A surface crowded with charges of both signs poses an awkward problem for a binder. Polar groups must give up water to enter an interface, and they recover that cost only if suitable partners meet them at the right distance and angle. The target here, an HTH arsR-type domain-containing protein from Methanobrevibacter, presented such a surface, with acidic and basic side chains scattered among hydrophobic ones on helices, strands and loops.

Target sequence: MEEELIEVISIVQSSENIEKILNYLENRIKTPTKIAKALNLSQANVSRTLKKLMKYGLVEILNPSVKVGRLYTITDLGKKALYYAKK

The binder was an antibody Fv, which began as follows: VH: QVQLQESGPGLVKPSETLSLTCTVSGGSVSASFSLQGWIRQPPGKGLEWIGSIFLLVNIKYNPSLKSRVTISVDTSKNQFSLKMNSMTAADTAVYYCARNWNDYDPDDDDYHPVAFYYWGQGTLVTVSS VL: QSALTQPPSVSGAPGQRVAISCTGSSAGFVGSIIVHWYQQLPRTAPKLLIYGNSKRPSGVPDRFSGSQSGTSASLVITGLQPEDEADYFCQSSDGSLSRFVFGTGTKVTVL

Binder residues are marked HC for the heavy chain or LC for the light chain, and unmarked residues belong to the target. Numbering runs sequentially along each chain and follows no antibody scheme. All structures and binding effects described here came from computation, not measurement.

In the starting model, CDR-H2 lay against Leu62 and Asn63 and formed a salt bridge with Glu60, while CDR-H3 reached Lys30 and Lys34. CDR-L1 touched Asn27, Lys80 and Tyr83, and CDR-L3 faced Asp76. Each variant carried one substitution and was compared with the baseline, meaning the best design up to that point.

The sequence containing LC S32T was predicted to bind the target about as tightly as the baseline. In CDR-L1, the serine had only grazed Glu26, and the threonine grazed both Glu26 and Asn27. Although the LC Gly95 backbone gained a hydrogen bond to Thr73, the added methyl group found little to pack against, and the baseline stood.

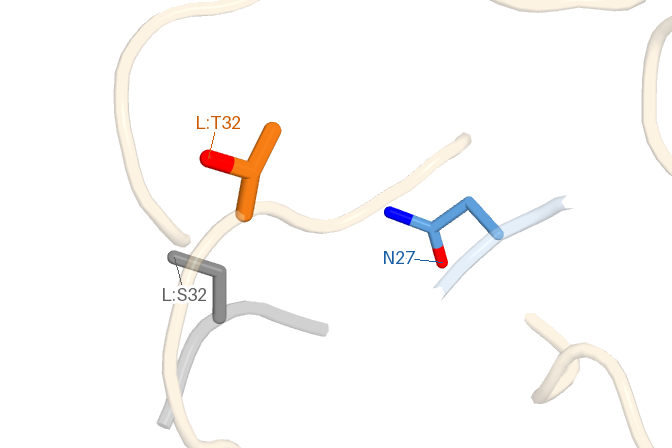
LC S32T is shown near Asn27, with the old side chain in gray, the new one in orange and the target in blue. These views use one predicted model apiece and draw its polar contacts as dashes; the discussion ignores those that don't recur across predictions.

Incorporating LC L97E reduced the predicted affinity, and it was set aside. The CDR-L3 leucine had lightly touched Leu62, whereas the glutamate lay at the margin of Asp76, and the salt bridge from LC Arg99 to Asp76 disappeared. Bringing one carboxylate toward another probably cost more than a new contact between HC Leu55 and Leu62 could repay.

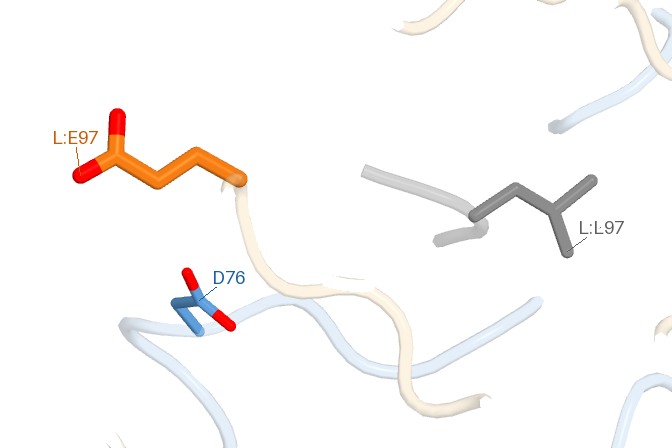
LC L97E is shown near Asp76, with the old binder laid onto the new pose.

Benchmarked against the baseline, the HC K60R variant ranked about equally for predicted binding. Arginine preserved the salt bridge that lysine had made from CDR-H2 to Glu60, suggesting that either positive group would serve. New contacts elsewhere, from HC Phe54 to Ile29 and from LC Ser98 to Asp76, brought no clear advantage, so lysine stayed.

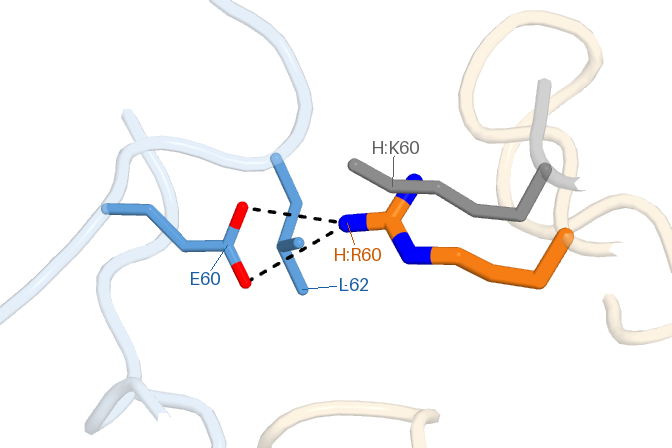
HC K60R is shown with Glu60 and Leu62.

For HC V57E, the direction of predicted binding was upward. Valine at this CDR-H2 position had simply rested against Asn63. Glutamate kept that contact, extended to Ser65, and hydrogen-bonded to both its backbone and its side chain. A carboxylate can accept hydrogen bonds from backbone amides and hydroxyls, as valine's side chain cannot, which probably explains its fit to this polar loop. The variant became the baseline.

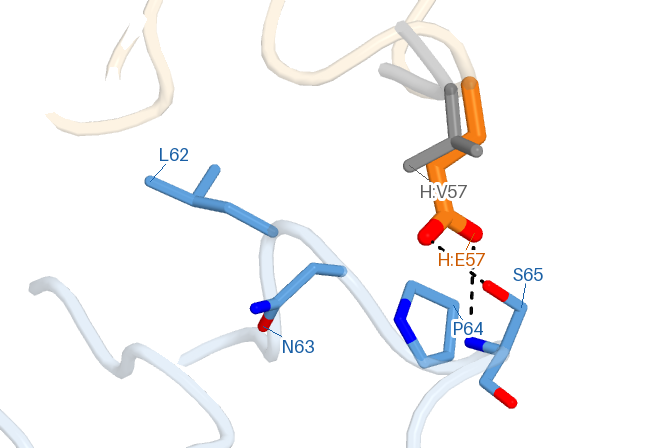
HC V57E is shown beside Leu62, Asn63, Pro64 and Ser65.

When the binder underwent LC V30A, its complex with the target was predicted to form less readily. The CDR-L1 valine had packed against Lys80 and Tyr83, but alanine reached only Tyr83. Lysine's long hydrocarbon stem is a useful packing surface, and alanine was apparently too short to cover it. Valine was retained.

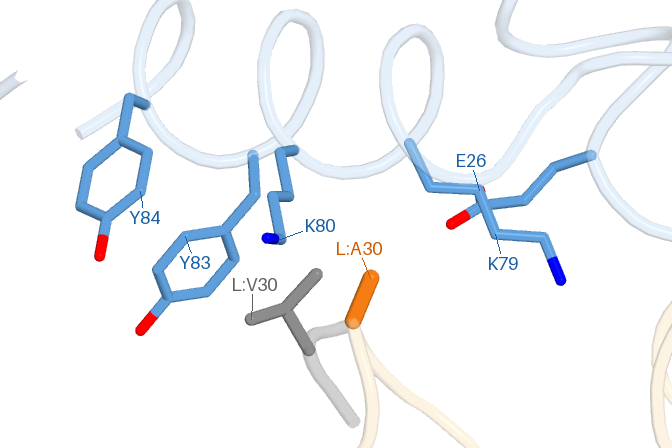
LC V30A is shown with Glu26, Lys79, Lys80, Tyr83 and Tyr84.

The modelled complex bearing LC G28T was likely no different in tightness from the baseline. Neither glycine nor threonine made a steady target contact from this part of CDR-L1. LC Val30 picked up Lys79 and LC Asp94 settled against Asp76, but these indirect changes gave no reason to adopt the substitution.

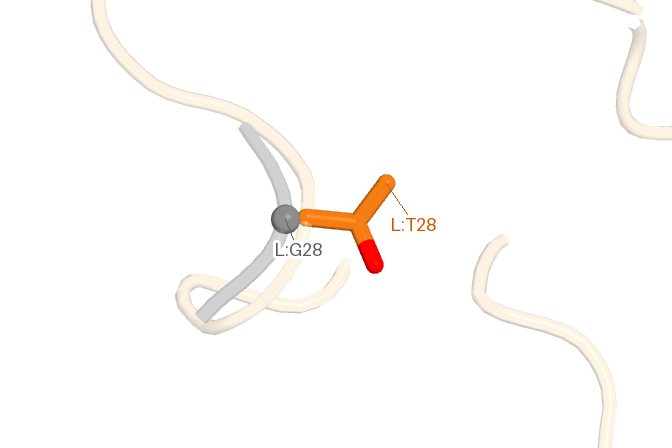
LC G28T is shown with no target residue close enough to draw.

The sequence containing LC V30I bound with essentially unchanged tightness in the prediction. Isoleucine kept valine's contacts with Lys80 and Tyr83 and added Tyr84, while HC Asp107 lost touch with Lys34. Together with the alanine result, this suggested that valine already supplied enough hydrophobic bulk, and it remained in place.

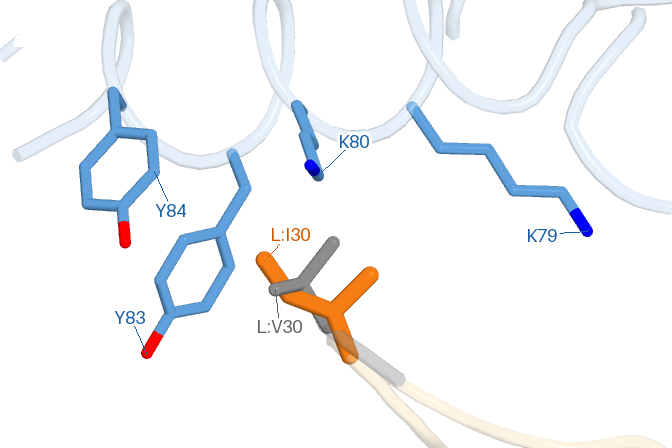
LC V30I is shown with Lys79, Lys80, Tyr83 and Tyr84.

Incorporating HC D107S did not appreciably alter the predicted affinity. This CDR-H3 aspartate, salt-bridged to Lys34 at the start, merely packed against it in the baseline. Serine touched Lys30 and Lys34, hydrogen-bonded to Lys34, and took over the backbone hydrogen bond to Lys30 from HC Pro106. Meanwhile, HC Asp108 formed a salt bridge with Lys34. The loop seemed to have redistributed its interactions without net benefit, and the baseline was kept.

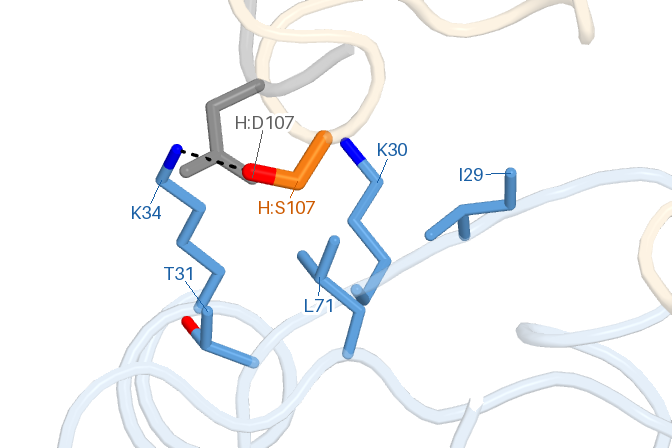
HC D107S is shown with Ile29, Lys30, Thr31, Lys34 and Leu71.

Set against the baseline, the HC Y111N variant ranked about the same for predicted binding and was not adopted. The CDR-H3 tyrosine had packed against Arg28, whereas the smaller asparagine made no lasting contact. HC Pro106 gained packing against Ile29 and Leu71, so the ring's contribution was either modest or offset.

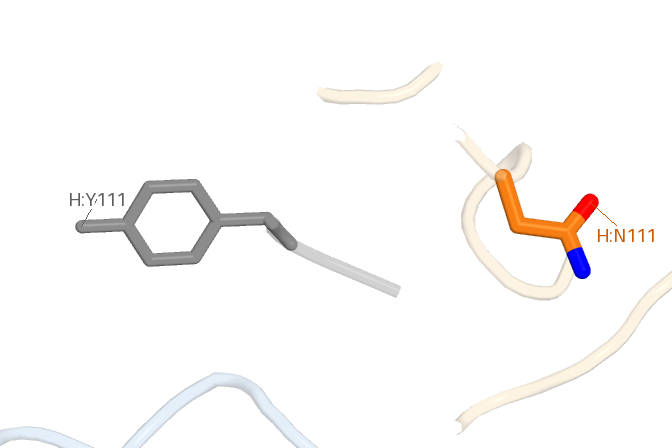
HC Y111N is shown with the old binder laid onto the new pose and no target residue close enough to draw.

For HC D107T, predicted binding showed no clear movement. Where aspartate had only touched Lys34, threonine packed against Ile29, Lys30 and Lys34 and hydrogen-bonded to Lys34. Like serine, it took over the backbone bond to Lys30 from HC Pro106. The position evidently did not need a negative charge, but a richer set of contacts was no guarantee of improvement. Aspartate stayed.

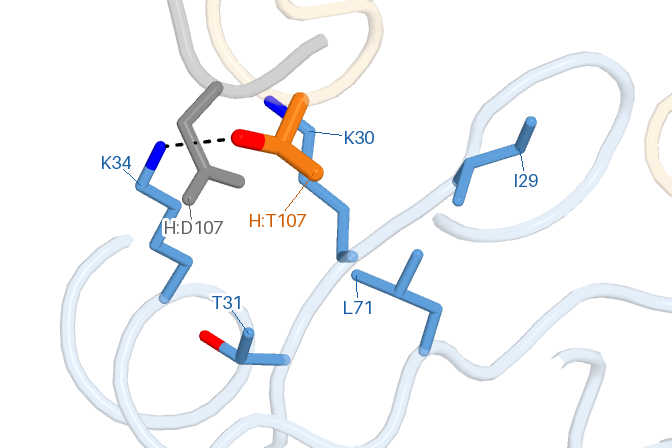
HC D107T is shown with Ile29, Lys30, Thr31, Lys34 and Leu71.

With LC G28D, the complex was expected to form about as readily as before. Aspartate, like glycine and threonine, found no steady partner on the target, although LC Val30 again reached Lys79. This position probably lay too far from the surface for its side chain to matter much, and glycine was kept.

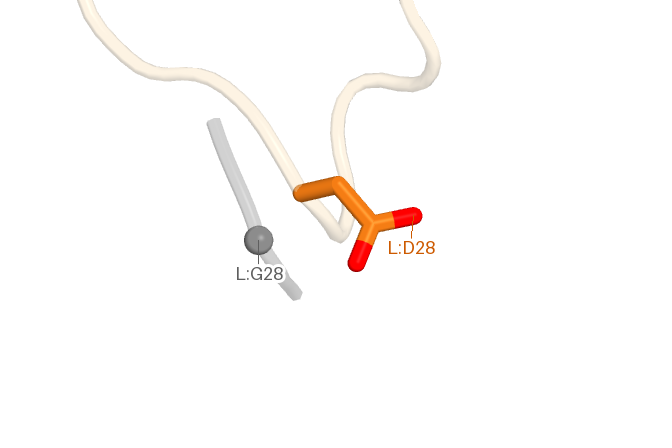
LC G28D is shown with no target residue close enough to draw.

The modelled complex bearing LC D94S was likely tighter than the baseline. Both side chains barely reached Asp76, but the CDR-L3 aspartate had placed a like charge near it in the starting model, and neutral serine plausibly relieved that repulsion. Nearby, LC Ser96 gained a hydrogen bond to the Ile74 backbone, the LC Ser32 backbone bonded to Asn27, and LC Val30 packed against Lys79. This variant, which retained HC V57E, became the baseline.

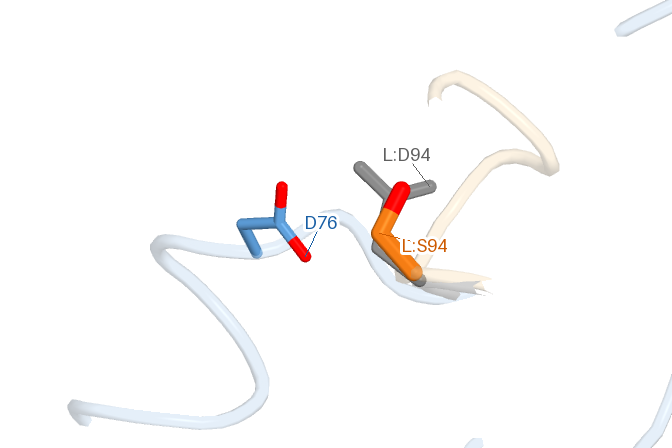
LC D94S is shown near Asp76.

The sequence containing HC D108S was predicted to bind more tightly, and it became the baseline in turn. Aspartate had only brushed Lys30, whereas serine hydrogen-bonded to it through its own backbone. The surrounding CDR-H3 contacts also shifted. HC Asp109 exchanged its backbone bond to Lys30 for one to Arg28 and gained a hydrogen bond to Tyr24, while HC Asp107 left Lys34 and HC Asp110 lost its salt bridge with Arg28. Removing one charge from a run of aspartates may have let the loop settle more favorably, even at the price of an ion pair.

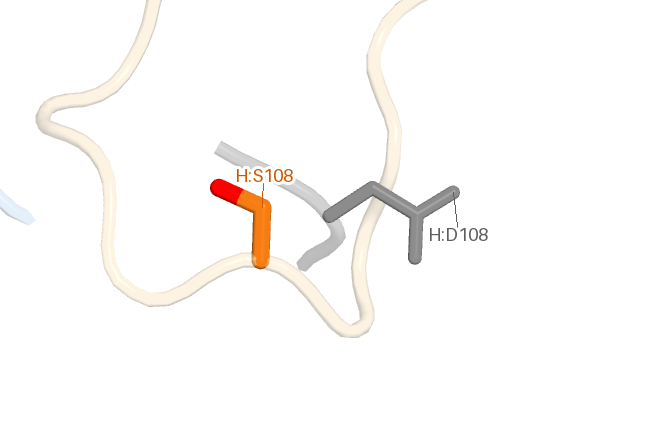
HC D108S is shown with no target residue close enough to draw.

Incorporating LC G95L sharply reduced the predicted affinity, and it was rejected. The CDR-L3 glycine had hydrogen-bonded to Asp76 through its backbone. Leucine instead packed against Asn27, Arg28, Ile29 and Thr73, while HC Asp109 lost its bonds to Tyr24 and Arg28 and HC Tyr111 lost contact with Arg28. The bulky side chain appeared to wedge into the interface, gaining contacts of its own at the expense of those made by CDR-H3.

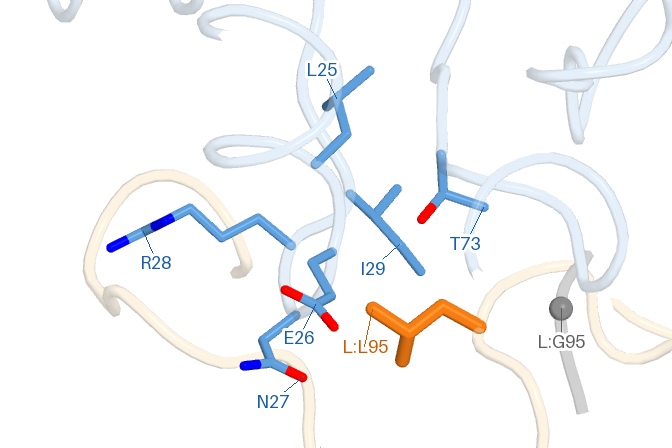
LC G95L is shown with Leu25, Glu26, Asn27, Arg28, Ile29 and Thr73, with the old binder laid onto the new pose.

Compared with the baseline, the LC G31V variant ranked lower for predicted binding. Glycine had skimmed Glu26 and Tyr83. Valine packed against Tyr83, but LC Val30 lost Lys79 and Lys80, and the LC Ser32 backbone lost a hydrogen bond to Glu26. A branched residue probably either crowded CDR-L1 or disfavored a backbone shape open to glycine, which was therefore kept.

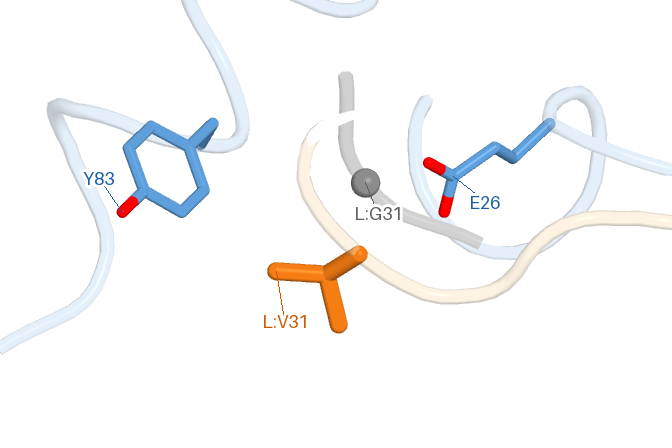
LC G31V is shown with Glu26 and Tyr83.

For LC I33H, the direction of predicted binding was steeply downward. Isoleucine had made no steady target contact, and histidine only grazed Asn27 and Lys79, yet LC Val30 lost its packing against Lys79, Lys80 and Tyr83. The isoleucine may have supported CDR-L1 from within, a hydrophobic role that a polar ring would fill poorly. The baseline was unchanged.

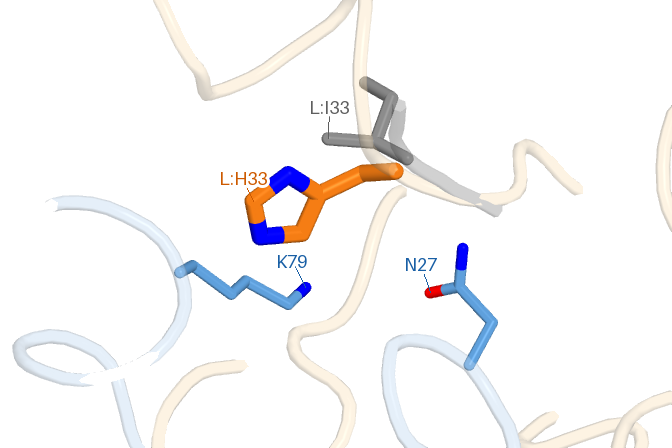
LC I33H is shown with Asn27 and Lys79.

When the binder underwent HC D109S, the complex was expected to form less readily. Aspartate had packed against and hydrogen-bonded to Tyr24, with its backbone bonded to Arg28. Serine made only a backbone bond to Lys30, while HC Ser108 lost its own. The return of the salt bridge between HC Asp110 and Arg28 did not compensate. Unlike the aspartates just before it in the loop, this one seemed to supply an interaction that serine could not replace, and it was retained.

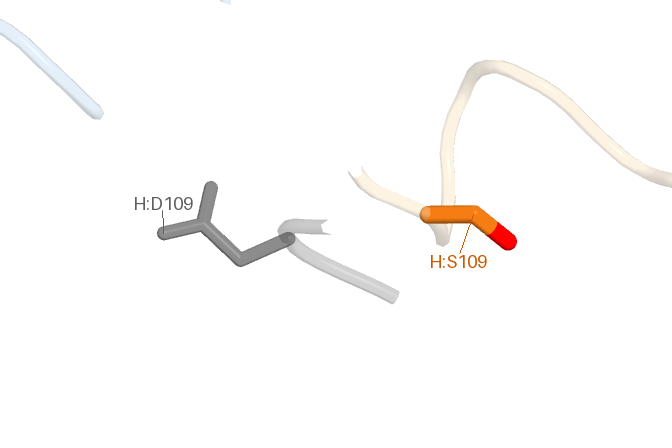
HC D109S is shown with the old binder laid onto the new pose and no target residue close enough to draw.

The modelled complex bearing HC F54W was likely much looser than the baseline, so phenylalanine stayed. Both rings packed against Leu62 from CDR-H2. HC Leu55 and HC Glu57 gained contacts with Leu62 and Pro64, respectively, and LC Ser98 bonded to Asp76, while LC Ser32 lost its backbone bond to Glu26. The larger indole may have strained the fit, but the contacts did not explain so large a decline.

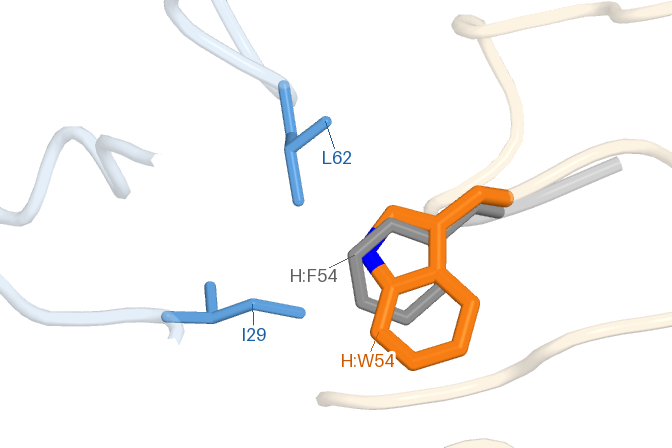
HC F54W is shown with Ile29 and Leu62.

The best design overall combined HC V57E, LC D94S and HC D108S. It was predicted to bind far better than the starting antibody, and its interface was modelled with confidence.

Final sequence: VH: QVQLQESGPGLVKPSETLSLTCTVSGGSVSASFSLQGWIRQPPGKGLEWIGSIFLLENIKYNPSLKSRVTISVDTSKNQFSLKMNSMTAADTAVYYCARNWNDYDPDSDDYHPVAFYYWGQGTLVTVSS VL: QSALTQPPSVSGAPGQRVAISCTGSSAGFVGSIIVHWYQQLPRTAPKLLIYGNSKRPSGVPDRFSGSQSGTSASLVITGLQPEDEADYFCQSSSGSLSRFVFGTGTKVTVL

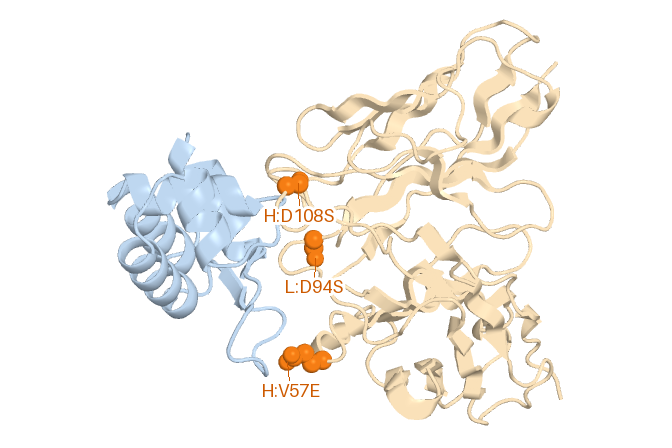
The whole final complex is shown with the target in pale blue, the binder in pale orange and the side chains that differ from the start as orange spheres.

For this target, the predictions favored polar groups with definite partners, set among hydrophobic residues of the right size. In CDR-H2, that meant glutamate at HC 57 to bond with Ser65, lysine or arginine at HC 60 opposite Glu60, and phenylalanine rather than tryptophan at HC 54 against Leu62. In CDR-H3, they favored serine at HC 108, with its backbone meeting Lys30, and aspartate at HC 109 for Tyr24. HC 107, HC 111 and LC 28 tolerated the changes tried.

In the light chain, the predictions favored valine or isoleucine at LC 30 against Lys80 and Tyr83, isoleucine at LC 33 as a probable loop support, and neutral serine at LC 94. They argued against acidic side chains near Asp76, against shortening LC Val30, and against bulky replacements for LC Gly31 and LC Gly95, where new packing came at the cost of contacts made by other residues.